# Side-chain replacements in an antibody Fv against PaREP6

A loop tyrosine stands out in the binding site on PaREP6, a protein from Thermoprotei, where it lies beside a helical surface of mixed polar and nonpolar residues. All structures and binding changes described here are computed, not measured.

Target: MGSKFEKIAKIAEEARQVRRSTANWEFIKSLPPKLRIALEYYIETGNFREAARMAGMSVDEFLYFAKDKANIYDMS

Starting Fv: VH: QVQLVQSGAEVKKPGSSVKVSCKASGYTVTGDRISWVRQAPGQGLEWIGGIFMKVGIKNYNAKFQGRVTITVDKSTTTAYMELSSLRSEDTAVYFCARNGFGGNKNGLSVWGQGTTVTVSS VL: DIQMTQSPSSLSASVGDRVTITCKASQSIYSRLAWYQQKPGKAPKFLIYAADTRASGVPDRFSGSGSGTDFTLTISSLQPEDFATYFCQQTKSLRLTFGQGTKLEIK

Predicted structure:
């Protein structure tokens, strides 16, 4: 039996695993440190707002960049 | 290069279960996702669910929640879809399909040949 | 979920005609739209992705256009082999949804 907290944690962990497994790591590793660190932060946390700020992008720009260039799937 | 080969046709009675296989072959592709889509006679395409082959993480159409289980055997690169408590309206052709490589190619680029499942008493 | 609405549900046309099929999304999907062609008894065939890019081997009489919520598939000069049912599908969400289909019949 899972509590509500356990179920929320599982969903978050599954989303993180999807981001990790879909990402184009060769592309990400080729980026300037600022962009690479932002994408890695997004992959680990799902916090696209903070990752966008770290990359110096708007949220829309960052999400397009993450999905279209780095192939990072969004579970939502 | 990538091919999806499905198991053969099934005839089932109401209340039983069916398990369809979908063997993928070709290059290893990061982020491969297999989706299951069905088509009842004379009807459109209906997504059932999907699974990321590498990590085994899945999601389902709410309509099928509680009756469908999608699994993967990584050692054989085979996805399975099991549908339980079958009814006559589950009579359909069941397809597996996968996304093309790359983010901008997130269409279902490769389709299996389909598996006809007939549910009749 | 993102609802996809195709129109028309069916149409008849003659060889050589220009045919347009439309697809509307219930929310913006940017350009994340695919089109499929399906002939009776066959699996769907991947036709167009990213709203406007032809899949490998697709004749150039097939073109797609649109972004946001409104999309079209155009066949510029209909051929006898184009008799099929056409489906749009949004590719923005992992919860995939299809239009209802458009059955194209050749006079």
């Amino acid at each position: 039996m899972g509590s509500k907290f356990e179920k929320i944690a599982k969903i978050a962990e599954e989303a993180r695993q999807v981001r990790r497994s879909t990402a184009n790591w060769e592309f990400i590793k080729s980026l300037p440190p600022k962009l690479r660190i932002a994408l890695e932060y997004y992959i680990e946390t799902g916090n696209f707002r903070e990752a966008a700020r770290m990359a110096g992008m708007s949220v829309d720009e960052f999400l397009y960049f993450a999905k279209d260039k780095a192939n990072i799937y969004d579970m939502s | 290069q990538v091919q999806l080969v499905q198991s053969g046709a099934e005839v089932k009675k109401p209340g039983s279960s069916v398990k369809v296989s979908c063997k993928a072959s070709g290059y290893t592709v990061t982020g491969d996702r297999i989706s299951w889509v069905r088509q009842a006679p004379g009807q459109g395409l209906e997504w059932i669910g999907g699974i990321f082959m590498k990590v085994g993480i899945k999601n389902y159409n709410a309509k099928f929640q509680g009756r469908v289980t999608i699994t993967v055997d990584k050692s054989t690169t085979t996805a399975y879809m099991e549908l339980s408590s079958l009814r006559s309206e589950d009579t359909a052709v069941y397809f597996c399909a996968r996304n093309g490589f790359g983010g901008n190619k997130n269409g279902l680029s490769v389709w299996g040949q389909g598996t006809t499942v007939t549910v009749s008493s | 979920d993102i609802q996809m609405t195709q129109s028309p549900s069916s149409l008849s046309a003659s060889v050589g005609d220009r045919v347009t099929i439309t697809c509307k999304a219930s929310q913006s999907i940017y350009s994340r739209l695919a089109w499929y062609q399906q002939k009776p008894g066959k699996a769907p065939k991947f036709l167009i992705y990213a709203a406007d890019t032809r899949a490998s081997g697709v004749p150039d009489r097939f073109s797609g256009s649109g972004s946001g919520t409104d999309f079209t598939l155009t066949i510029s000069s209909l051929q006898p082999e184009d008799f099929a049912t056409y489906f749009c599908q949004q590719t923005k969400s992992l919860r995939l949804t299809f239009g209802q289909g458009t059955k194209l019949e050749i006079k």

Numbering is sequential along each chain. Initially, target Y73 meets heavy-chain F52 and N106 and light-chain L94. Heavy-chain I57 lies against target E14, Q17 and V18, while light-chain R32 forms a salt bridge with target D68. Each mutant is built on and compared with the baseline, the best design so far.

## 1. Heavy-chain K54->N/K58->P

With K54->N/K58->P, the complex is predicted to be more stable, and this mutant becomes the baseline. In CDR-H2, position 54 loses a marginal contact with target S21, and P58 grazes target M75. Heavy-chain N104 takes over from N106 in hydrogen bonding to target Y73 and also packs against it. Neither replacement can be credited alone.

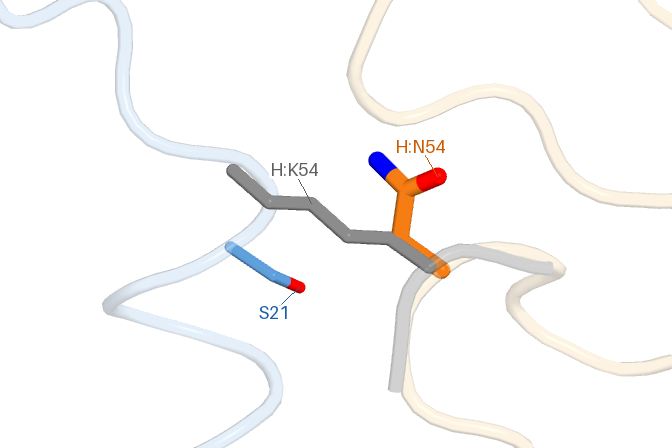
Heavy-chain K54->N beside target S21, with the old side chain gray, the new one orange and the target residue blue. Here and below, any dashes link polar atoms that lie close in one sampled model; the text goes by what most predictions agree on, which may be fewer bonds.

## 2. Heavy-chain N104->Q/K105->N

The N104->Q/K105->N mutant is expected to bind much as the baseline does and is set aside. CDR-H3 position 104 trades its backbone hydrogen bond and packing with target Y73 for a faint contact with target D68, which position 105 releases. The N104 interactions therefore seem dispensable.

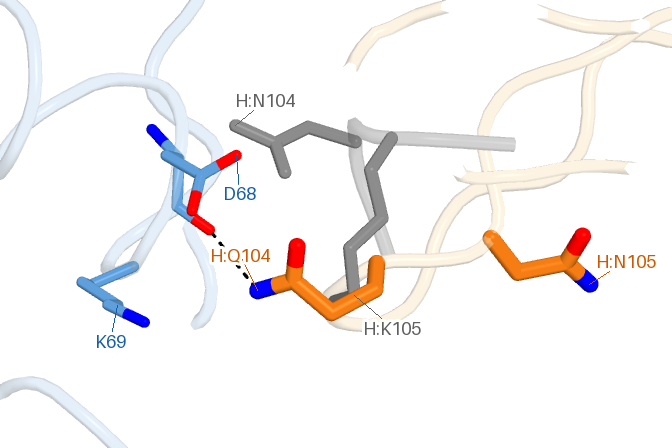
Heavy-chain N104->Q/K105->N near target D68 and K69, with the old binder overlaid on the new pose.

## 3. Heavy-chain N59->S/G103->D

Introducing N59->S/G103->D leaves predicted binding about the same, so the baseline stands. Serine, like asparagine, only brushes target M75, and the new CDR-H3 aspartate finds no steady partner. A restored hydrogen bond from heavy-chain N106 to target Y73 may offset contacts lost elsewhere.

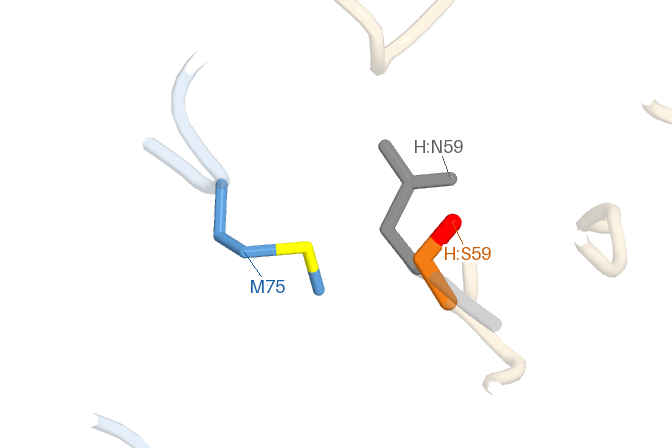
Heavy-chain N59->S beside target M75.

## 4. Heavy-chain V55->I/N104->V

With V55->I/N104->V, the modelled complex is about as stable as before, and neither replacement is kept. The larger I55 packs against target Q17, V18 and S21. V104 still rests on target Y73 but lacks the backbone hydrogen bond. The effects may cancel, or both may be small.

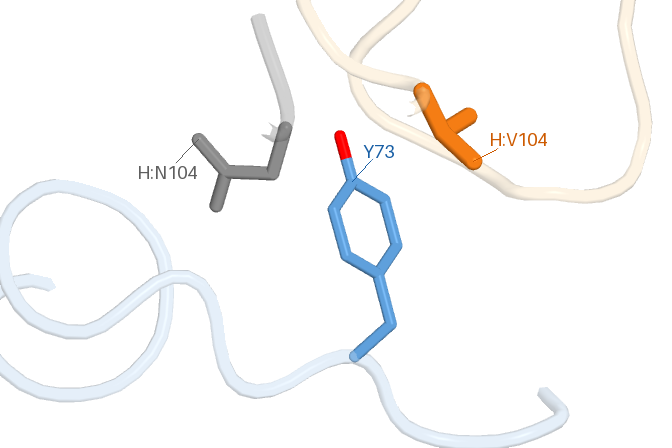
Heavy-chain N104->V beside target Y73, with the old binder overlaid on the new pose.

## 5. Heavy-chain F101->I/G102->Y

The F101->I/G102->Y mutant is predicted to bind more avidly and becomes the baseline. Neither old CDR-H3 residue has a steady target contact. Now I101 packs against target Y73 and forms backbone hydrogen bonds with N71 and Y73, while Y102 lies on target T22 and hydrogen bonds to the S21 backbone. Bridging the target's loop and helix apparently outweighs the loss of heavy-chain N104's contacts.

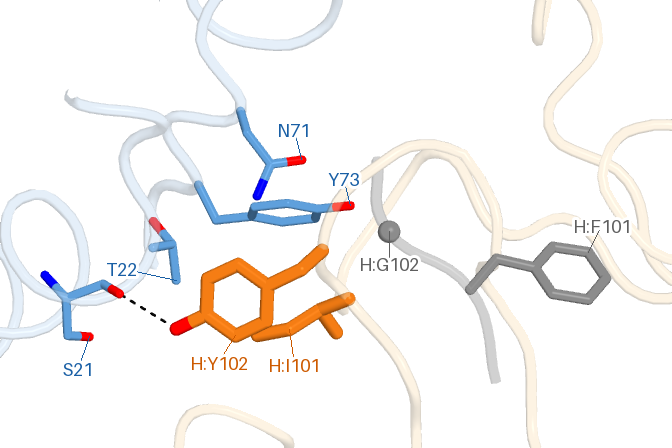
Heavy-chain F101->I/G102->Y with target S21, T22, N71 and Y73.

## 6. Heavy-chain F52->M/light-chain L94->F

Introducing F52->M/L94->F sharply lowers predicted binding, and the baseline stands. Beforehand, F52 covers target V18 and T22, and L94 meets target Y73. The mutant cannot be placed reliably, so its contacts offer no explanation. Losing a flat ring in CDR-H2 or crowding CDR-L3 could be responsible.

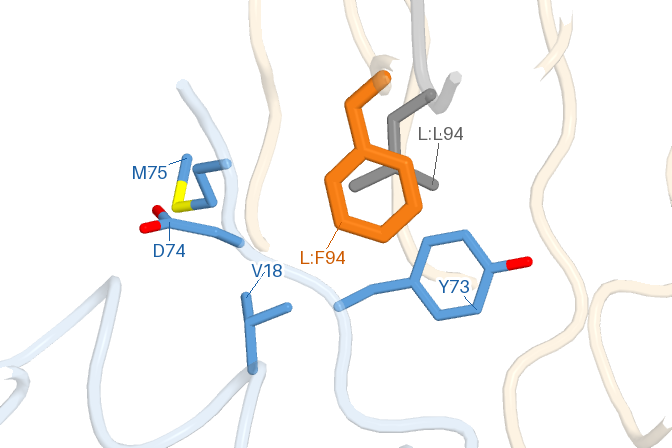
Light-chain L94->F with target V18, Y73, D74 and M75.

## 7. Heavy-chain V55->Y/P58->I

With V55->Y/P58->I, the complex is predicted to be far less stable, and the pair is dropped. The old residues only skim target Q17, S21 and M75, and no dependable pose emerges for the mutant. Tyrosine's bulk or the loss of proline's rigidity may disturb CDR-H2.

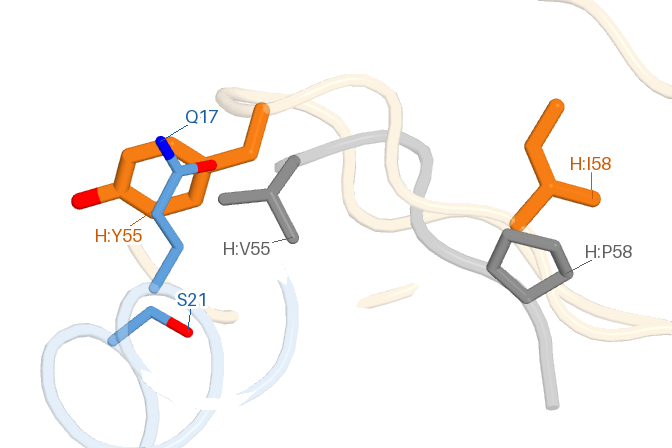
Heavy-chain V55->Y/P58->I with target Q17 and S21.

## 8. Heavy-chain F52->I/I57->N

The F52->I/I57->N mutant is expected to bind far less avidly and is discarded. In the baseline, these CDR-H2 residues together cover target E14, Q17, V18, T22 and M75. The mutant's placement is uncertain, but removing a ring and adding a polar amide plausibly weakens the nonpolar cover over target V18.

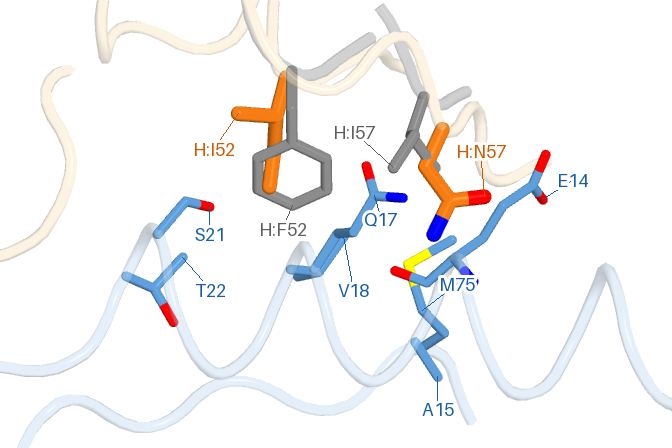
Heavy-chain F52->I/I57->N overlaid on the earlier pose, with target E14, A15, Q17, V18, S21, T22 and M75.

## 9. Heavy-chain G31->K/V55->I

Introducing G31->K/V55->I greatly raises predicted binding, and both are carried forward. I55 packs against target V18, whereas valine only grazes Q17 and S21. CDR-H1 position 31 still has no steady contact. Elsewhere, heavy-chain I101 reaches target T22, heavy-chain Y102 hydrogen bonds to target S21, and light-chain Y30 meets target K67. Since V55->I also appears in the neutral mutant 4, the gain may depend on K31 or the remodelled CDR-H3.

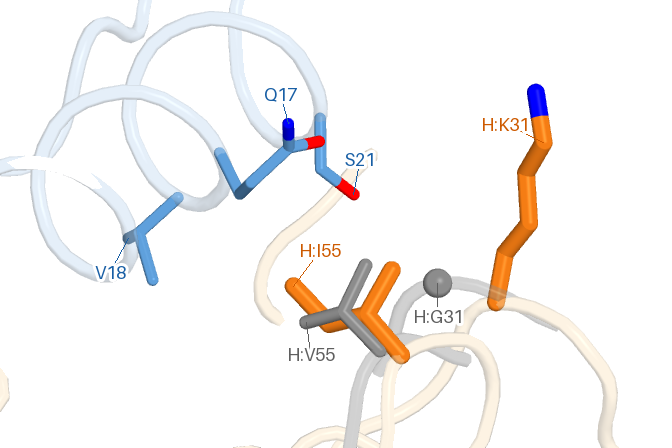
Heavy-chain G31->K/V55->I with target Q17, V18 and S21.

## 10. Heavy-chain I57->L/I101->V

With I57->L/I101->V, the modelled complex is much less stable, so the baseline stays. Leucine, branched farther from the backbone, keeps target E14 but loses Q17 and V18. The shorter V101 no longer reaches target Y73, and neighbouring heavy-chain Y102 loses its hydrogen bond to target S21. Shape seems to matter beyond hydrophobicity.

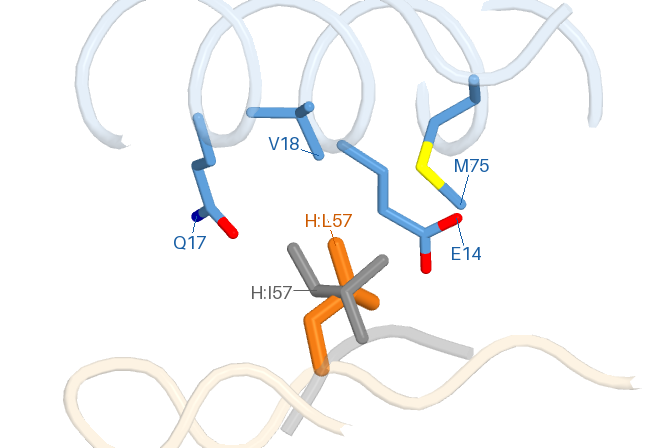
Heavy-chain I57->L with target E14, Q17, V18 and M75.

## 11. Heavy-chain I55->W/I57->L

The I55->W/I57->L mutant is predicted to bind less avidly and is not retained. L57 again leaves target Q17 and V18, this time reaching M75. W55 keeps target V18 and adds Q17, so its broad ring may partly compensate. Light-chain R32 and K92 also lose contacts with target K67.

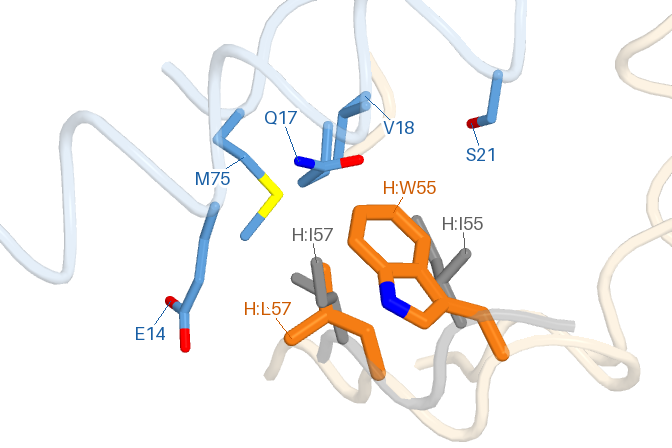
Heavy-chain I55->W/I57->L with target E14, Q17, V18, S21 and M75.

## 12. Heavy-chain F52->L/I101->H

Introducing F52->L/I101->H greatly lowers computed binding, and neither is kept. L52 preserves packing against target V18 and T22. The more polar H101 loses target T22, N71 and Y73, and heavy-chain Y102 disengages too. This points toward CDR-H3, although the replacements are not tested separately.

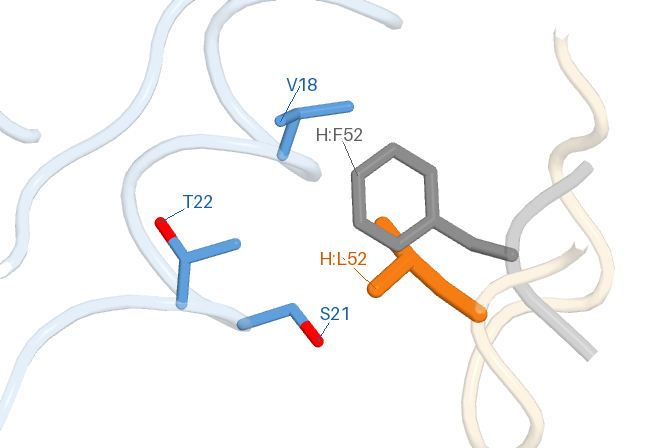
Heavy-chain F52->L with target V18, S21 and T22.

## 13. Heavy-chain I57->L/light-chain L94->I

With I57->L/L94->I, the complex is expected to be far less stable, and the baseline holds. I94 keeps target Y73 and M75 and adds V18, while L57 once more loses target Q17 and V18. That recurring loss suggests leucine fits this helix poorly.

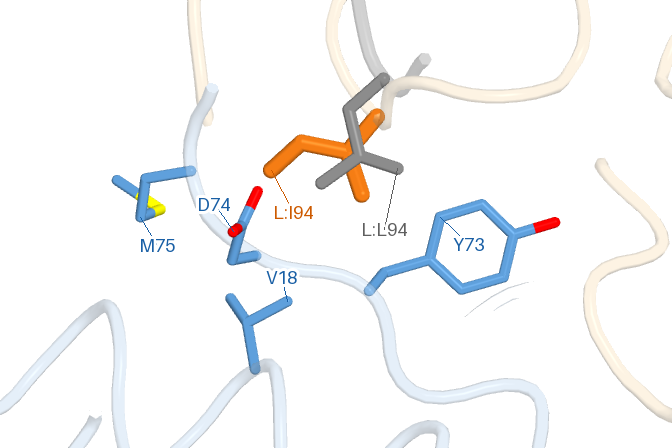
Light-chain L94->I with target V18, Y73, D74 and M75.

## 14. Heavy-chain I55->H/light-chain Y30->M

The I55->H/Y30->M mutant is predicted to bind much less avidly and is dropped. It replaces an aliphatic group on target V18 with a polar ring, and removes the CDR-L1 aromatic lying against target Y64 and K67. Either could be costly, but the new pose is too uncertain to tell.

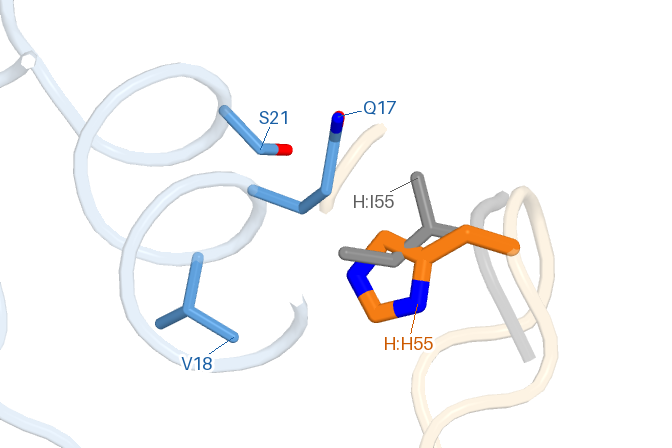
Heavy-chain I55->H overlaid on the earlier pose, with target Q17, V18 and S21.

## 15. Heavy-chain I55->S/light-chain R32->K

Introducing I55->S/R32->K sharply reduces predicted binding, leaving the baseline in place. The small serine loses target V18. In CDR-L1, R32 pairs with target D68, packs against K67, and hydrogen bonds to Y73 and the K67 backbone, whereas lysine only bonds to target N71. Positive charge alone apparently cannot reproduce the network of arginine's forked guanidinium group.

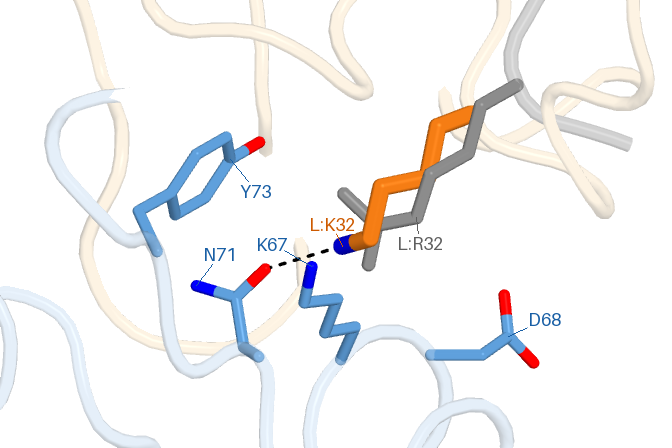
Light-chain R32->K with target K67, D68, N71 and Y73.

## 16. Heavy-chain I55->Q/I101->M

With I55->Q/I101->M, the modelled complex is far less stable, and the pair is discarded. M101 retains isoleucine's contacts, but polar Q55 leaves target V18, and heavy-chain Y102 releases target S21 and T22. A looser hold on this helix is the likely cost.

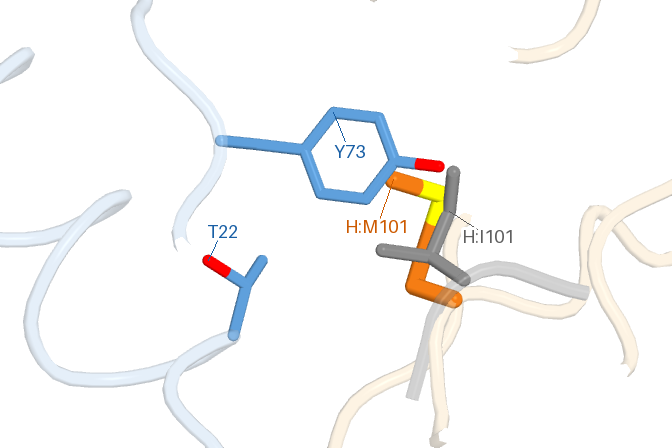
Heavy-chain I101->M with target T22 and Y73.

## 17. Light-chain R32->S/T91->Y

The R32->S/T91->Y mutant is expected to bind less avidly and is set aside. S32 hydrogen bonds to target K67 but lacks arginine's salt bridge with D68 and bond to Y73. In CDR-L3, Y91 merely swaps a glancing contact with target Y73 for one with K67, probably offering little compensation.

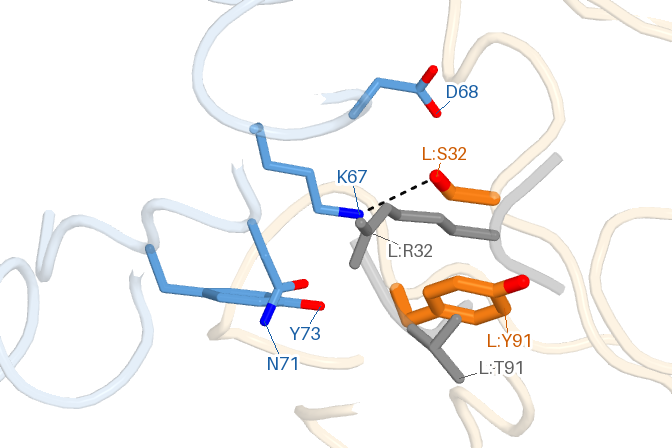
Light-chain R32->S/T91->Y with target K67, D68, N71 and Y73.

## 18. Heavy-chain I57->V/Y102->I

Introducing I57->V/Y102->I lowers predicted binding, so the baseline remains. V57 keeps target E14 and V18 but exchanges Q17 for M75. I102 still meets target T22 but, lacking tyrosine's reach and hydroxyl, loses both packing and hydrogen bonding with S21. Either loss may contribute.

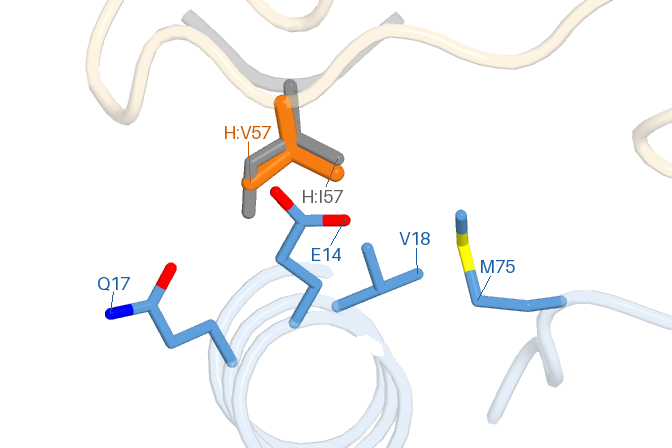
Heavy-chain I57->V with target E14, Q17, V18 and M75.

## Final design and target preferences

The best design is mutant 9, carrying heavy-chain G31->K/K54->N/V55->I/K58->P/F101->I/G102->Y. It is predicted to bind far better than the starting Fv, with moderate confidence in the modelled interface.

Final Fv: VH: QVQLVQSGAEVKKPGSSVKVSCKASGYTVTKDRISWVRQAPGQGLEWIGGIFMNIGIPNYNAKFQGRVTITVDKSTTTAYMELSSLRSEDTAVYFCARNGIYGNKNGLSVWGQGTTVTVSS VL: DIQMTQSPSSLSASVGDRVTITCKASQSIYSRLAWYQQKPGKAPKFLIYAADTRASGVPDRFSGSGSGTDFTLTISSLQPEDFATYFCQQTKSLRLTFGQGTKLEIK

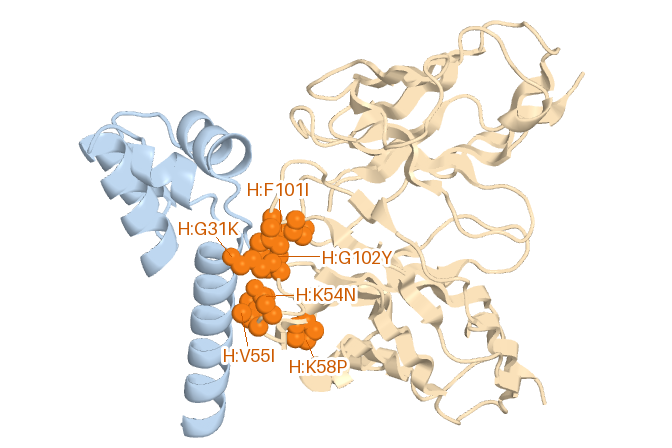
The final complex, with the target pale blue, the binder pale orange and side chains that differ from the start as orange spheres.

Because replacements come in pairs, preferences at single positions are inferences. On the target helix around V18, the predictions favor closely fitted nonpolar side chains: heavy-chain F52, I55 and I57. In CDR-H3, they favor a branched aliphatic I101 spanning target T22 and Y73, with its backbone bonded to target N71, beside Y102, whose ring and hydroxyl suit target S21 and T22.

On the light chain, they favor aromatic Y30 against target Y64 and K67, R32 linking target K67, D68 and Y73, and aliphatic L94 against target Y73 and M75.

The predictions disfavor polar residues at heavy-chain 55, leucine at heavy-chain 57, and removal of the heavy-chain F52 ring or light-chain R32. Even conservative exchanges accompany large predicted losses, so matching charge or hydrophobicity appears insufficient without matching shape.